Q: The target is an acyl-CoA thioesterase from Alphaproteobacteria: MSLPKILAAAEAGGDSLTASIPDTWMQGRTAYGGLTAALALEAAMRSQPDLPPLRSAQIAFVGPLAGEVTVKTELLRRGRTAAFIEAQVFTDGKLGLKALFVFMVGLESSIDYAASARPEVPNYADAAPAMANPDPKFFTGNLEYRHALPLEERHTPDFMRWVRLNERDGLDPMVELMAIGDALPPAAMALFERPGPISSMTWQINLLAAAPATTDGWWLSRSTADLARHGSSSQLMQHWNADREPVMSGIQSVAIFV

The starting binder is a nanobody, numbered sequentially rather than by an antibody scheme: QLQLVESGGGLVQPGGSLRLSCEASGFTFSDSSMAWYRQAPGKQRELVAFILSSGFTNYADSVKGRFTISRDNAKNTVYLQMNSLRPEDTAIYYCAKIVFLDSILFRLYWGKGTPVTVSS

Modelled complex:
């Protein structure tokens, strides 16, 4: 069941949303963090009329989520320029995710700046499909990946992929970006000799475009770890659309159990 | 220790065929996934085909329908049958062992390579 179908089947009630997470969206014992963050955002967006664009999200991955989940929302503040909405995601009455979303209008400004550097990689149409070990009960089966760099086995915690959801019809662009924004493995995993336990703890997200758009669902994602030691890693995450325009950036705190 | 020894490269005319072999030692071959990569002069090394321990195979678009990857677990050997060869298939071909760290993240362990030249 695709993300659009999960959202279409979800039951809304006031400040809540109930949805069912299929086994095909799992990442070990818990649902994929991009999906659960996307559900939280969808619930927040349904809870309030006429919201301005999403500008930022702060997410804590508190515990496991699976099966039937309930998202509870609370409007913390809404003024002329910005709205702050909290969302909490529960499974079996236990908190698994907490998020704060900030929505903000565009303001007139004397400043207009974007960093000029664009990634020098093949276009998604020319990029090779990513080498994968398919698992129908793992969330990556809902996404398509292509290599952004020709050889990404260099054992450095810095890698880049073209990524898209297999099914995307009817998604809000911010919900789509949330869903793909966590799609790369933690960058520190490139330092492992063999598979081992690793888990994101927190995720700060900044949206860099008010109306992000791309071609044929393709987004370019990069994950870089600056530090991995003593059971912790800090990683930077960057995302562009098909035209290499920046659309989202983030940082995760990651727990490493190797 | 881990060894991958490629053989079967050489000179061949356009439209010809070659069969590459890679004999593996130093690990449990039947549990391992294997790949063929190639590197043309002045270009980066690129995936040609891979075969999982399950027998699942996949190919680069440029070789699909012309090349076949296969394995013989009794001989600890992976093969690349290359048919309908073109001048653009000229490269050094490398056998690699794949160790998946995640569903889409992996390490590669390389053989020494075997050269293939396709020219009239």
């Amino acid at each position: 069941m695709s993300l659009p179908k999960i959202l279409a089947a979800a039951e809304a009630g006031g400040d809540s949303l109930t949805a069912s997470i299929p086994d095909t969206w799992m990442q070990g014992r818990t649902a994929y963090g991009g999906l659960t963050a996307a559900l939280a955002l969808e619930a927040a967006m349904r809870s309030q009329p006429d919201l301005p664009p999403l500008r930022s999200a702060q997410i804590a991955f508190v515990g496991p989520l699976a099966g039937e989940v309930t998202v509870k929302t609370e409007l913390l503040r809404r003024g002329r320029t910005a709205a702050f909405i909290e969302a909490q995601v529960f499974t079996d009455g236990k908190l698994g995710l907490k998020a704060l979303f900030v929505f903000m209008v565009g303001l007139e400004s004397s400043i207009d700046y974007a960093a000029s550097a664009r990634p020098e990689v093949p276009n998604y149409a020319d990029a090779a499909p990513a080498m994968a070990n398919p698992d129908p009960k793992f969330f990556t089966g809902n996404l398509e990946y292509r290599h952004a760099l020709p050889l990404e086995e260099r054992h450095t915690p810095d890698f880049m992929r073209w990524v898209r959801l297999n099914e995307r019809d009817g998604l809000d662009p911010m919900v789509e970006l949330m869903a793909i924004g966590d799609a790369l493995p933690p960058a520190a995993m490139a330092l492992f000799e063999r598979p081992g336990p690793i888990s994101s703890m927190t995720w700060q997200i900044n949206l860099l475009a008010a109306a992000p758009a791309t071609t044929d669902g393709w987004w370019l994602s990069r994950s870089t770890a600056d530090l991995a030691r003593h059971g912790s890693s800090s990683q930077l995450m960057q995302h562009w659309n098909a035209d290499r325009e920046p659309v989202m950036s983030g940082i995760q705190s990651v727990a490493i159990f190797v | 220790q881990l060894q991958l020894v490629e053989s079967g490269g050489g000179l061949v005319q356009p439209g010809g065929s070659l069969r590459l072999s890679c004999e593996a030692s130093g690990f449990t071959f039947s549990d391992s996934s294997m790949a063929w990569y190639r590197q043309a002069p002045g270009k980066q090394r690129e995936l040609v085909a891979f075969i999982l321990s399950s027998g699942f195979t996949n190919y680069a678009d440029s070789v699909k329908g012309r090349f076949t990857i296969s394995r013989d677990n009794a001989k600890n050997t992976v093969y690349l049958q290359m048919n309908s060869l073109r001048p653009e298939d000229t490269a050094i071909y490398y056998c690699a062992k794949i160790v998946f760290l995640d569903s889409i993240l992996f390490r590669l362990y390389w053989g020494k390579g075997t050269p293939v030249t396709v020219s009239s």

Where does it sit?

A: Its CDR3 lies between the target's M131 to T140 stretch and a largely hydrophobic patch around P185, M189 and A190, while CDR2 meets target M131 and P134. All structures and outcomes here are predictions, and real binding may differ. Each trial modifies the best design so far, called the parent.

Q: What does L108Y do in CDR3?

A: The leucine only grazes target M131, L151 and H155. Predicted affinity is about unchanged, so the parent stays. Tyrosine rests against L151, but binder L52 and F100 lose contacts, perhaps offsetting the gain.

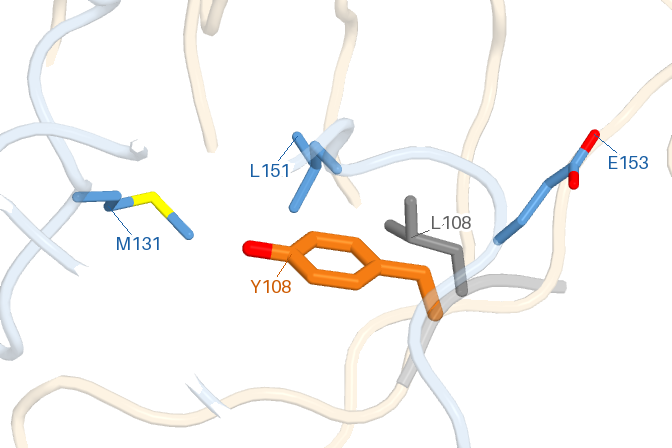
L108Y beside target M131, L151 and E153, with the old side chain gray, the new one orange and target residues blue. Here and below, any dashes link polar atoms that lie close in one sampled model; the text goes by what most predictions agree on, which may be fewer bonds.

Q: And its neighbor, R107Q?

A: The arginine touches target H155 and hydrogen-bonds to the backbone of A190 and F192. The variant underperforms in silico. It has no reliable pose, though glutamine may be too short to reach those backbone groups.

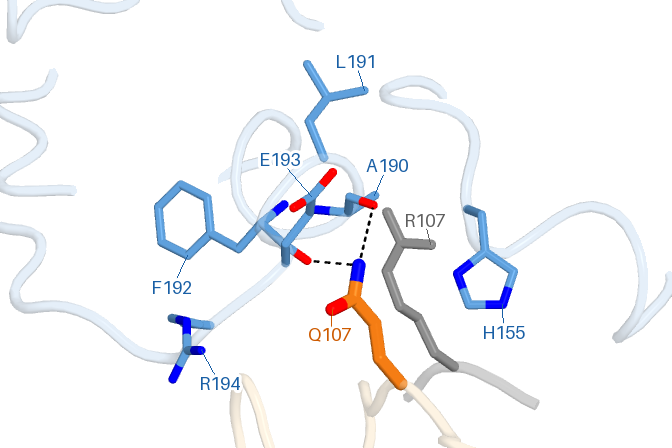
R107Q with target H155, A190 and F192.

Q: What about L101K, also in CDR3?

A: L101 lies against target M189, A190, F192 and R194. Lysine is predicted to destabilize the complex severely. Its placement is uncertain, but burying a charge in this greasy patch, near an arginine, is probably costly.

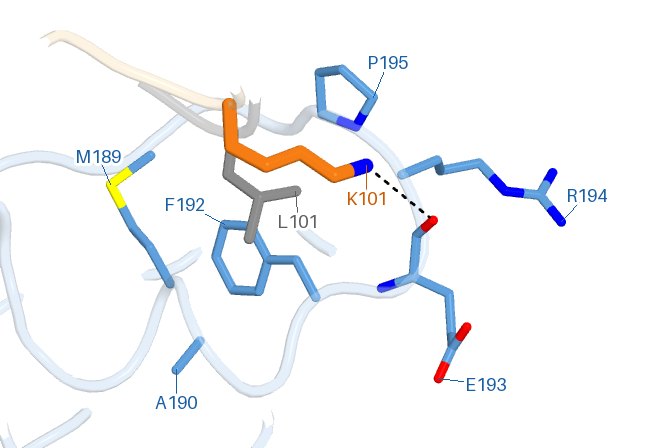
L101K with target M189, A190, F192 and R194.

Q: How does L105F fare?

A: This CDR3 leucine nestles among target F159, P185, M189 and A190. Predicted affinity is far lower with phenylalanine. No dependable structure emerges; since both residues are hydrophobic, the rigid, larger ring may simply not fit.

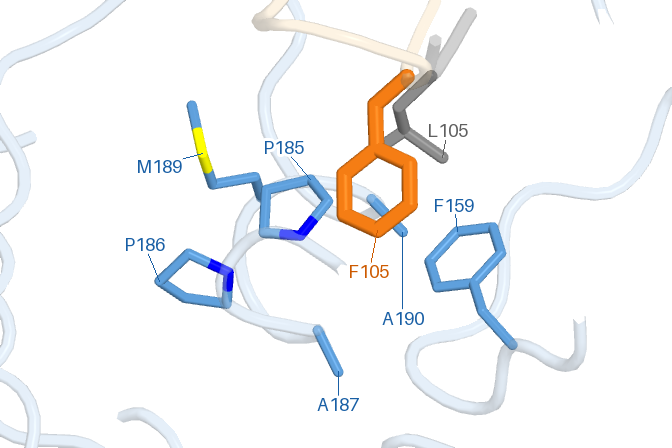
L105F among target F159, P185, M189 and A190.

Q: What happens with F100W?

A: F100, in CDR3, lies along target M131, A132 and N133. The modelled interface improves greatly, and this becomes the parent. Tryptophan touches the same residues, possibly covering them more fully. Elsewhere, binder Y37 gains a hydrogen bond to target E152, and binder F50 and L101 reach P134 and P195, respectively.

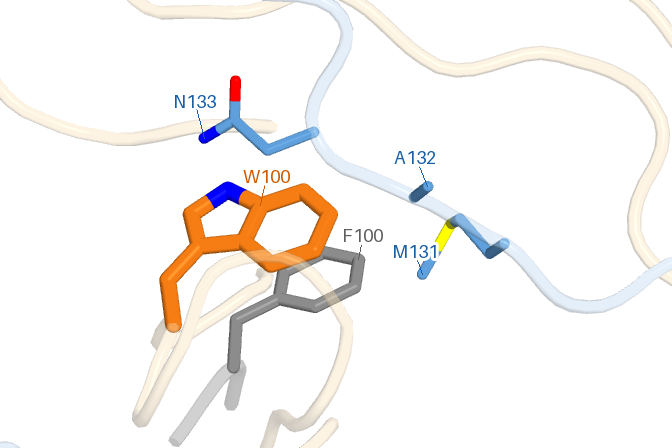
F100W along target M131, A132 and N133.

Q: And D102G, in the same loop?

A: The aspartate leans on target P185 and M189. Glycine is predicted to impair binding. It only brushes N133 and M189, so lost packing or a more flexible loop could be responsible.

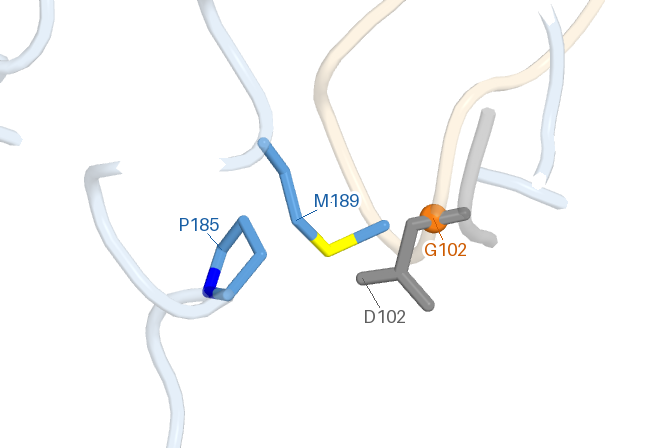
D102G beside target P185 and M189.

Q: What does F50M do in CDR2?

A: The phenylalanine contacts target M131 and P134. Methionine outperforms it in silico and is carried forward. It keeps P134, while binder N58 gains contact with M131 and P134, and binder L52 with D135. Other contacts disappear, including the Y37 hydrogen bond, but a flexible side chain may let CDR2 settle more comfortably.

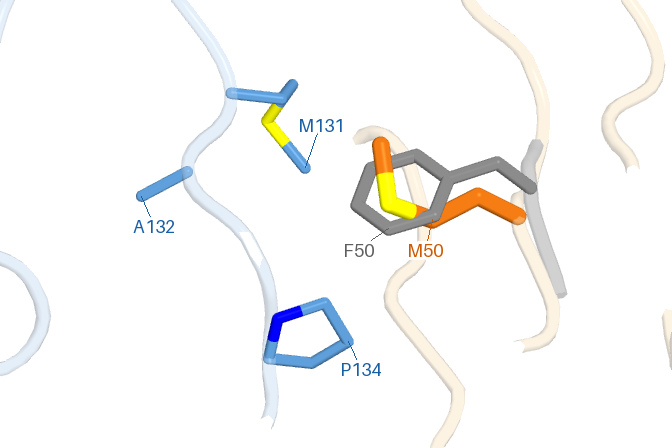
F50M with target M131, A132 and P134.

Q: What about F106Q in CDR3?

A: F106 makes only glancing contact with target M131 and R154. The variant performs about equally in silico and is not kept. Glutamine just skims M131, suggesting that the ring contributes little.

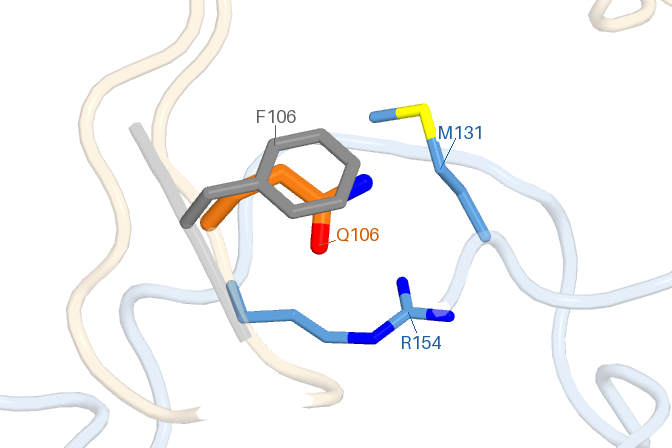
F106Q near target M131 and R154.

Q: How do L101Q and R107Q behave together?

A: In this parent, L101 touches target M189, R194 and P195, while R107 meets H155 and hydrogen-bonds to the backbone of R154, A190 and F192. The modelled interface deteriorates sharply. Q101 retains M189 and P195 and bonds to the G196 backbone, but Q107 hardly reaches the target. The binder shifts, and its S103 loses a hydrogen bond to target T140. R107Q is unfavorable alone in an earlier parent, so L101Q's share is unclear.

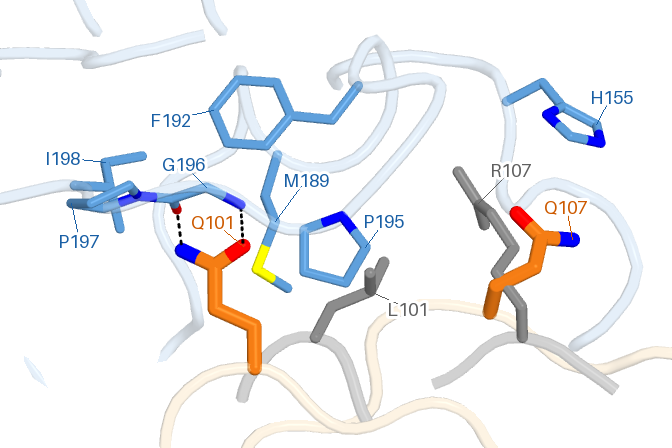
L101Q and R107Q with target H155, M189, P195 and G196.

Q: And D102G with S103K?

A: D102 rests on target M189. S103 touches target F138, hydrogen-bonds to T140 and pairs backbone to backbone with N133. Predicted affinity is much lower, with no trustworthy pose. Lysine plausibly overfills the serine's snug polar site, though D102G carries its own penalty and S103K is not isolated.

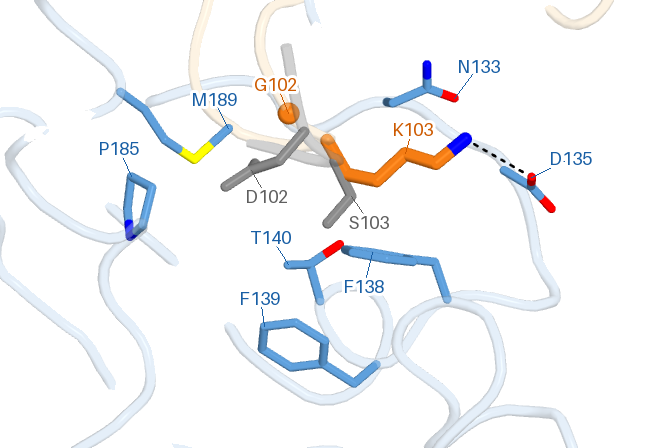
D102G and S103K with target N133, F138, T140 and M189.

Q: What comes of F56Y in CDR2?

A: The ring lies across target P134, D135 and P136. The modelled interface is about as good as before, and the parent stands. Tyrosine keeps the same partners, its hydroxyl apparently adding little.

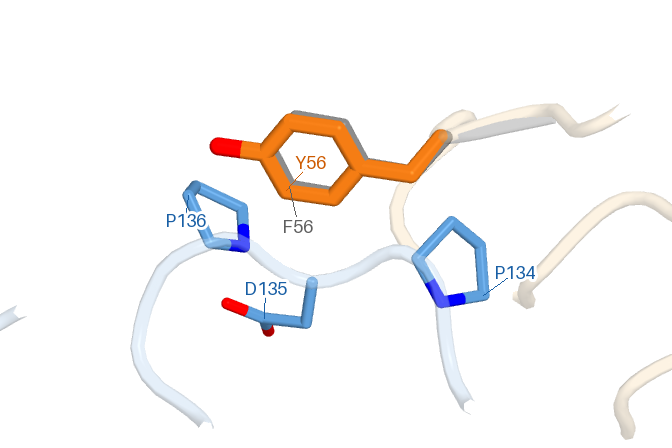
F56Y against target P134, D135 and P136.

Q: And L108V, back in CDR3?

A: L108 has no persistent target contact in this parent. Predicted affinity holds roughly level, so leucine remains. Valine makes no lasting contact either, which, with the tyrosine result, suggests a tolerant, peripheral position.

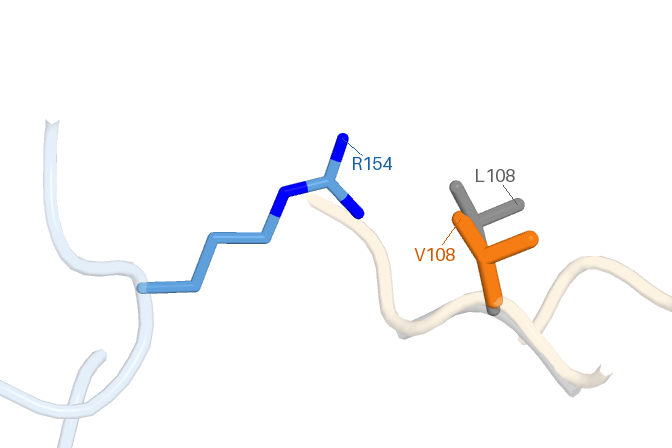
L108V with target R154.

Q: What does I104Y do?

A: This CDR3 isoleucine sits among target A130, A132, T140, Y145 and P185, its backbone hydrogen-bonded to R161. The substitution is predicted to destabilize the complex. Tyrosine keeps that bond, adds one to Q27 and reaches F139, A183 and L184, but leaves A130, A132 and Y145. The new contacts seem not to repay the loss of isoleucine's compact fit.

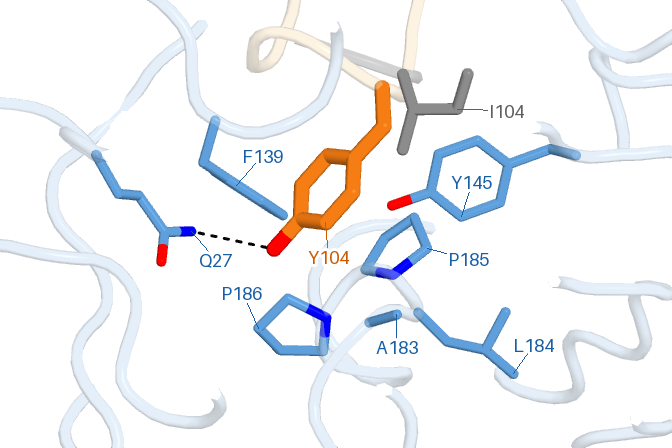
I104Y among target Q27, F139, Y145 and P185.

Q: How about L52V in CDR2 with L101Y in CDR3?

A: L52 touches target N133, P134 and D135, and L101 touches M189, R194 and P195. The pair is predicted to improve binding and makes the new parent. Y101 spreads over target F192 through P195 and hydrogen-bonds to the E193 backbone. V52 keeps only P134, while binder S54 gains a hydrogen bond to D135. Binder R107 loses its H155 contact and its bond to R154. Tyrosine's mix of broad packing and hydrogen bonding may suit that loop, but the trial cannot separate the two substitutions.

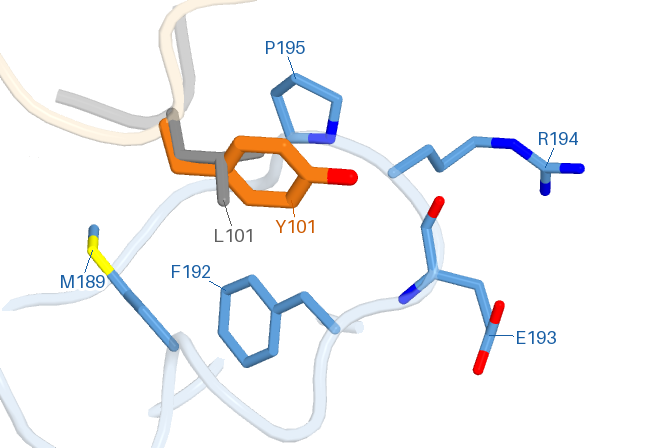
L101Y with target F192, E193, R194 and P195.

Q: What happens with S54D and D102L?

A: S54, in CDR2, has that hydrogen bond to target D135, and D102 contacts P185 and M189. This variant underperforms the parent in silico. D54 replaces the bond with a negative charge close to D135, whereas L102 keeps the aspartate's partners. Repulsion is a likely cause, although the leucine may contribute.

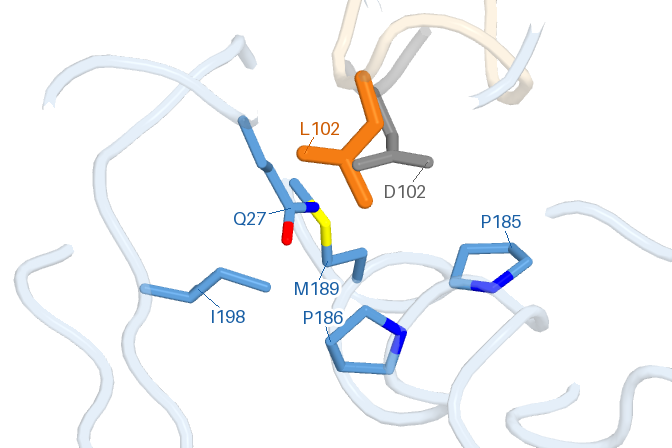
D102L with target Q27, P185 and M189.

Q: And D102S alone?

A: Again the aspartate starts against target P185 and M189. Predicted binding is essentially unchanged, and the parent is retained. Serine still touches M189. Set beside glycine, this suggests that having a side chain matters more here than having a charge.

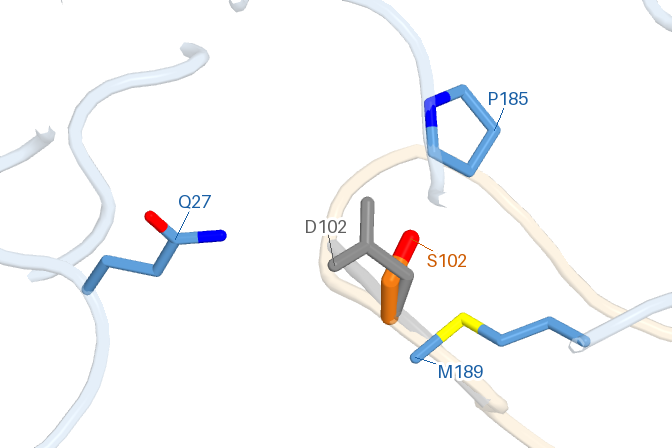
D102S with target Q27, P185 and M189.

Q: Which design comes out best overall?

A: The one carrying F50M, L52V, F100W and L101Y, which far outperforms the start in silico and has a confidently modelled interface: QLQLVESGGGLVQPGGSLRLSCEASGFTFSDSSMAWYRQAPGKQRELVAMIVSSGFTNYADSVKGRFTISRDNAKNTVYLQMNSLRPEDTAIYYCAKIVWYDSILFRLYWGKGTPVTVSS

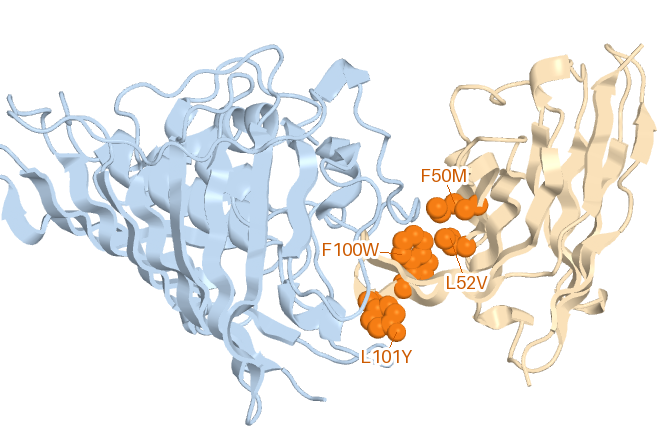
The whole complex, with the target pale blue, the binder pale orange and the side chains of F50M, L52V, F100W and L101Y as orange spheres.

Q: So what does this target want from a binder?

A: The predictions favor a closely fitted, largely hydrophobic CDR3. Large aromatics suit the positions lying along target loops: tryptophan at 100 against A132 and N133, and tyrosine at 101, at least alongside V52, against F192 through P195. Near target P185, the aliphatic I104 and L105 do better than the rings tried. Binder S103 supplies hydrogen bonds to N133 and T140, and position 102 accepts aspartate or serine. Arginine is preferred to glutamine at 107 in the starting design, though it ends up near the like-charged target R154.

In CDR2, the predictions favor methionine at 50, accept either phenylalanine or tyrosine at 56 over target P134 to P136, and place a neutral hydrogen-bonding side chain at 54. Positions 106 and 108 appear tolerant. They argue against lysine at 101, glycine at 102 and, less certainly because the substitutions come in pairs, lysine at 103 or an acid facing target D135.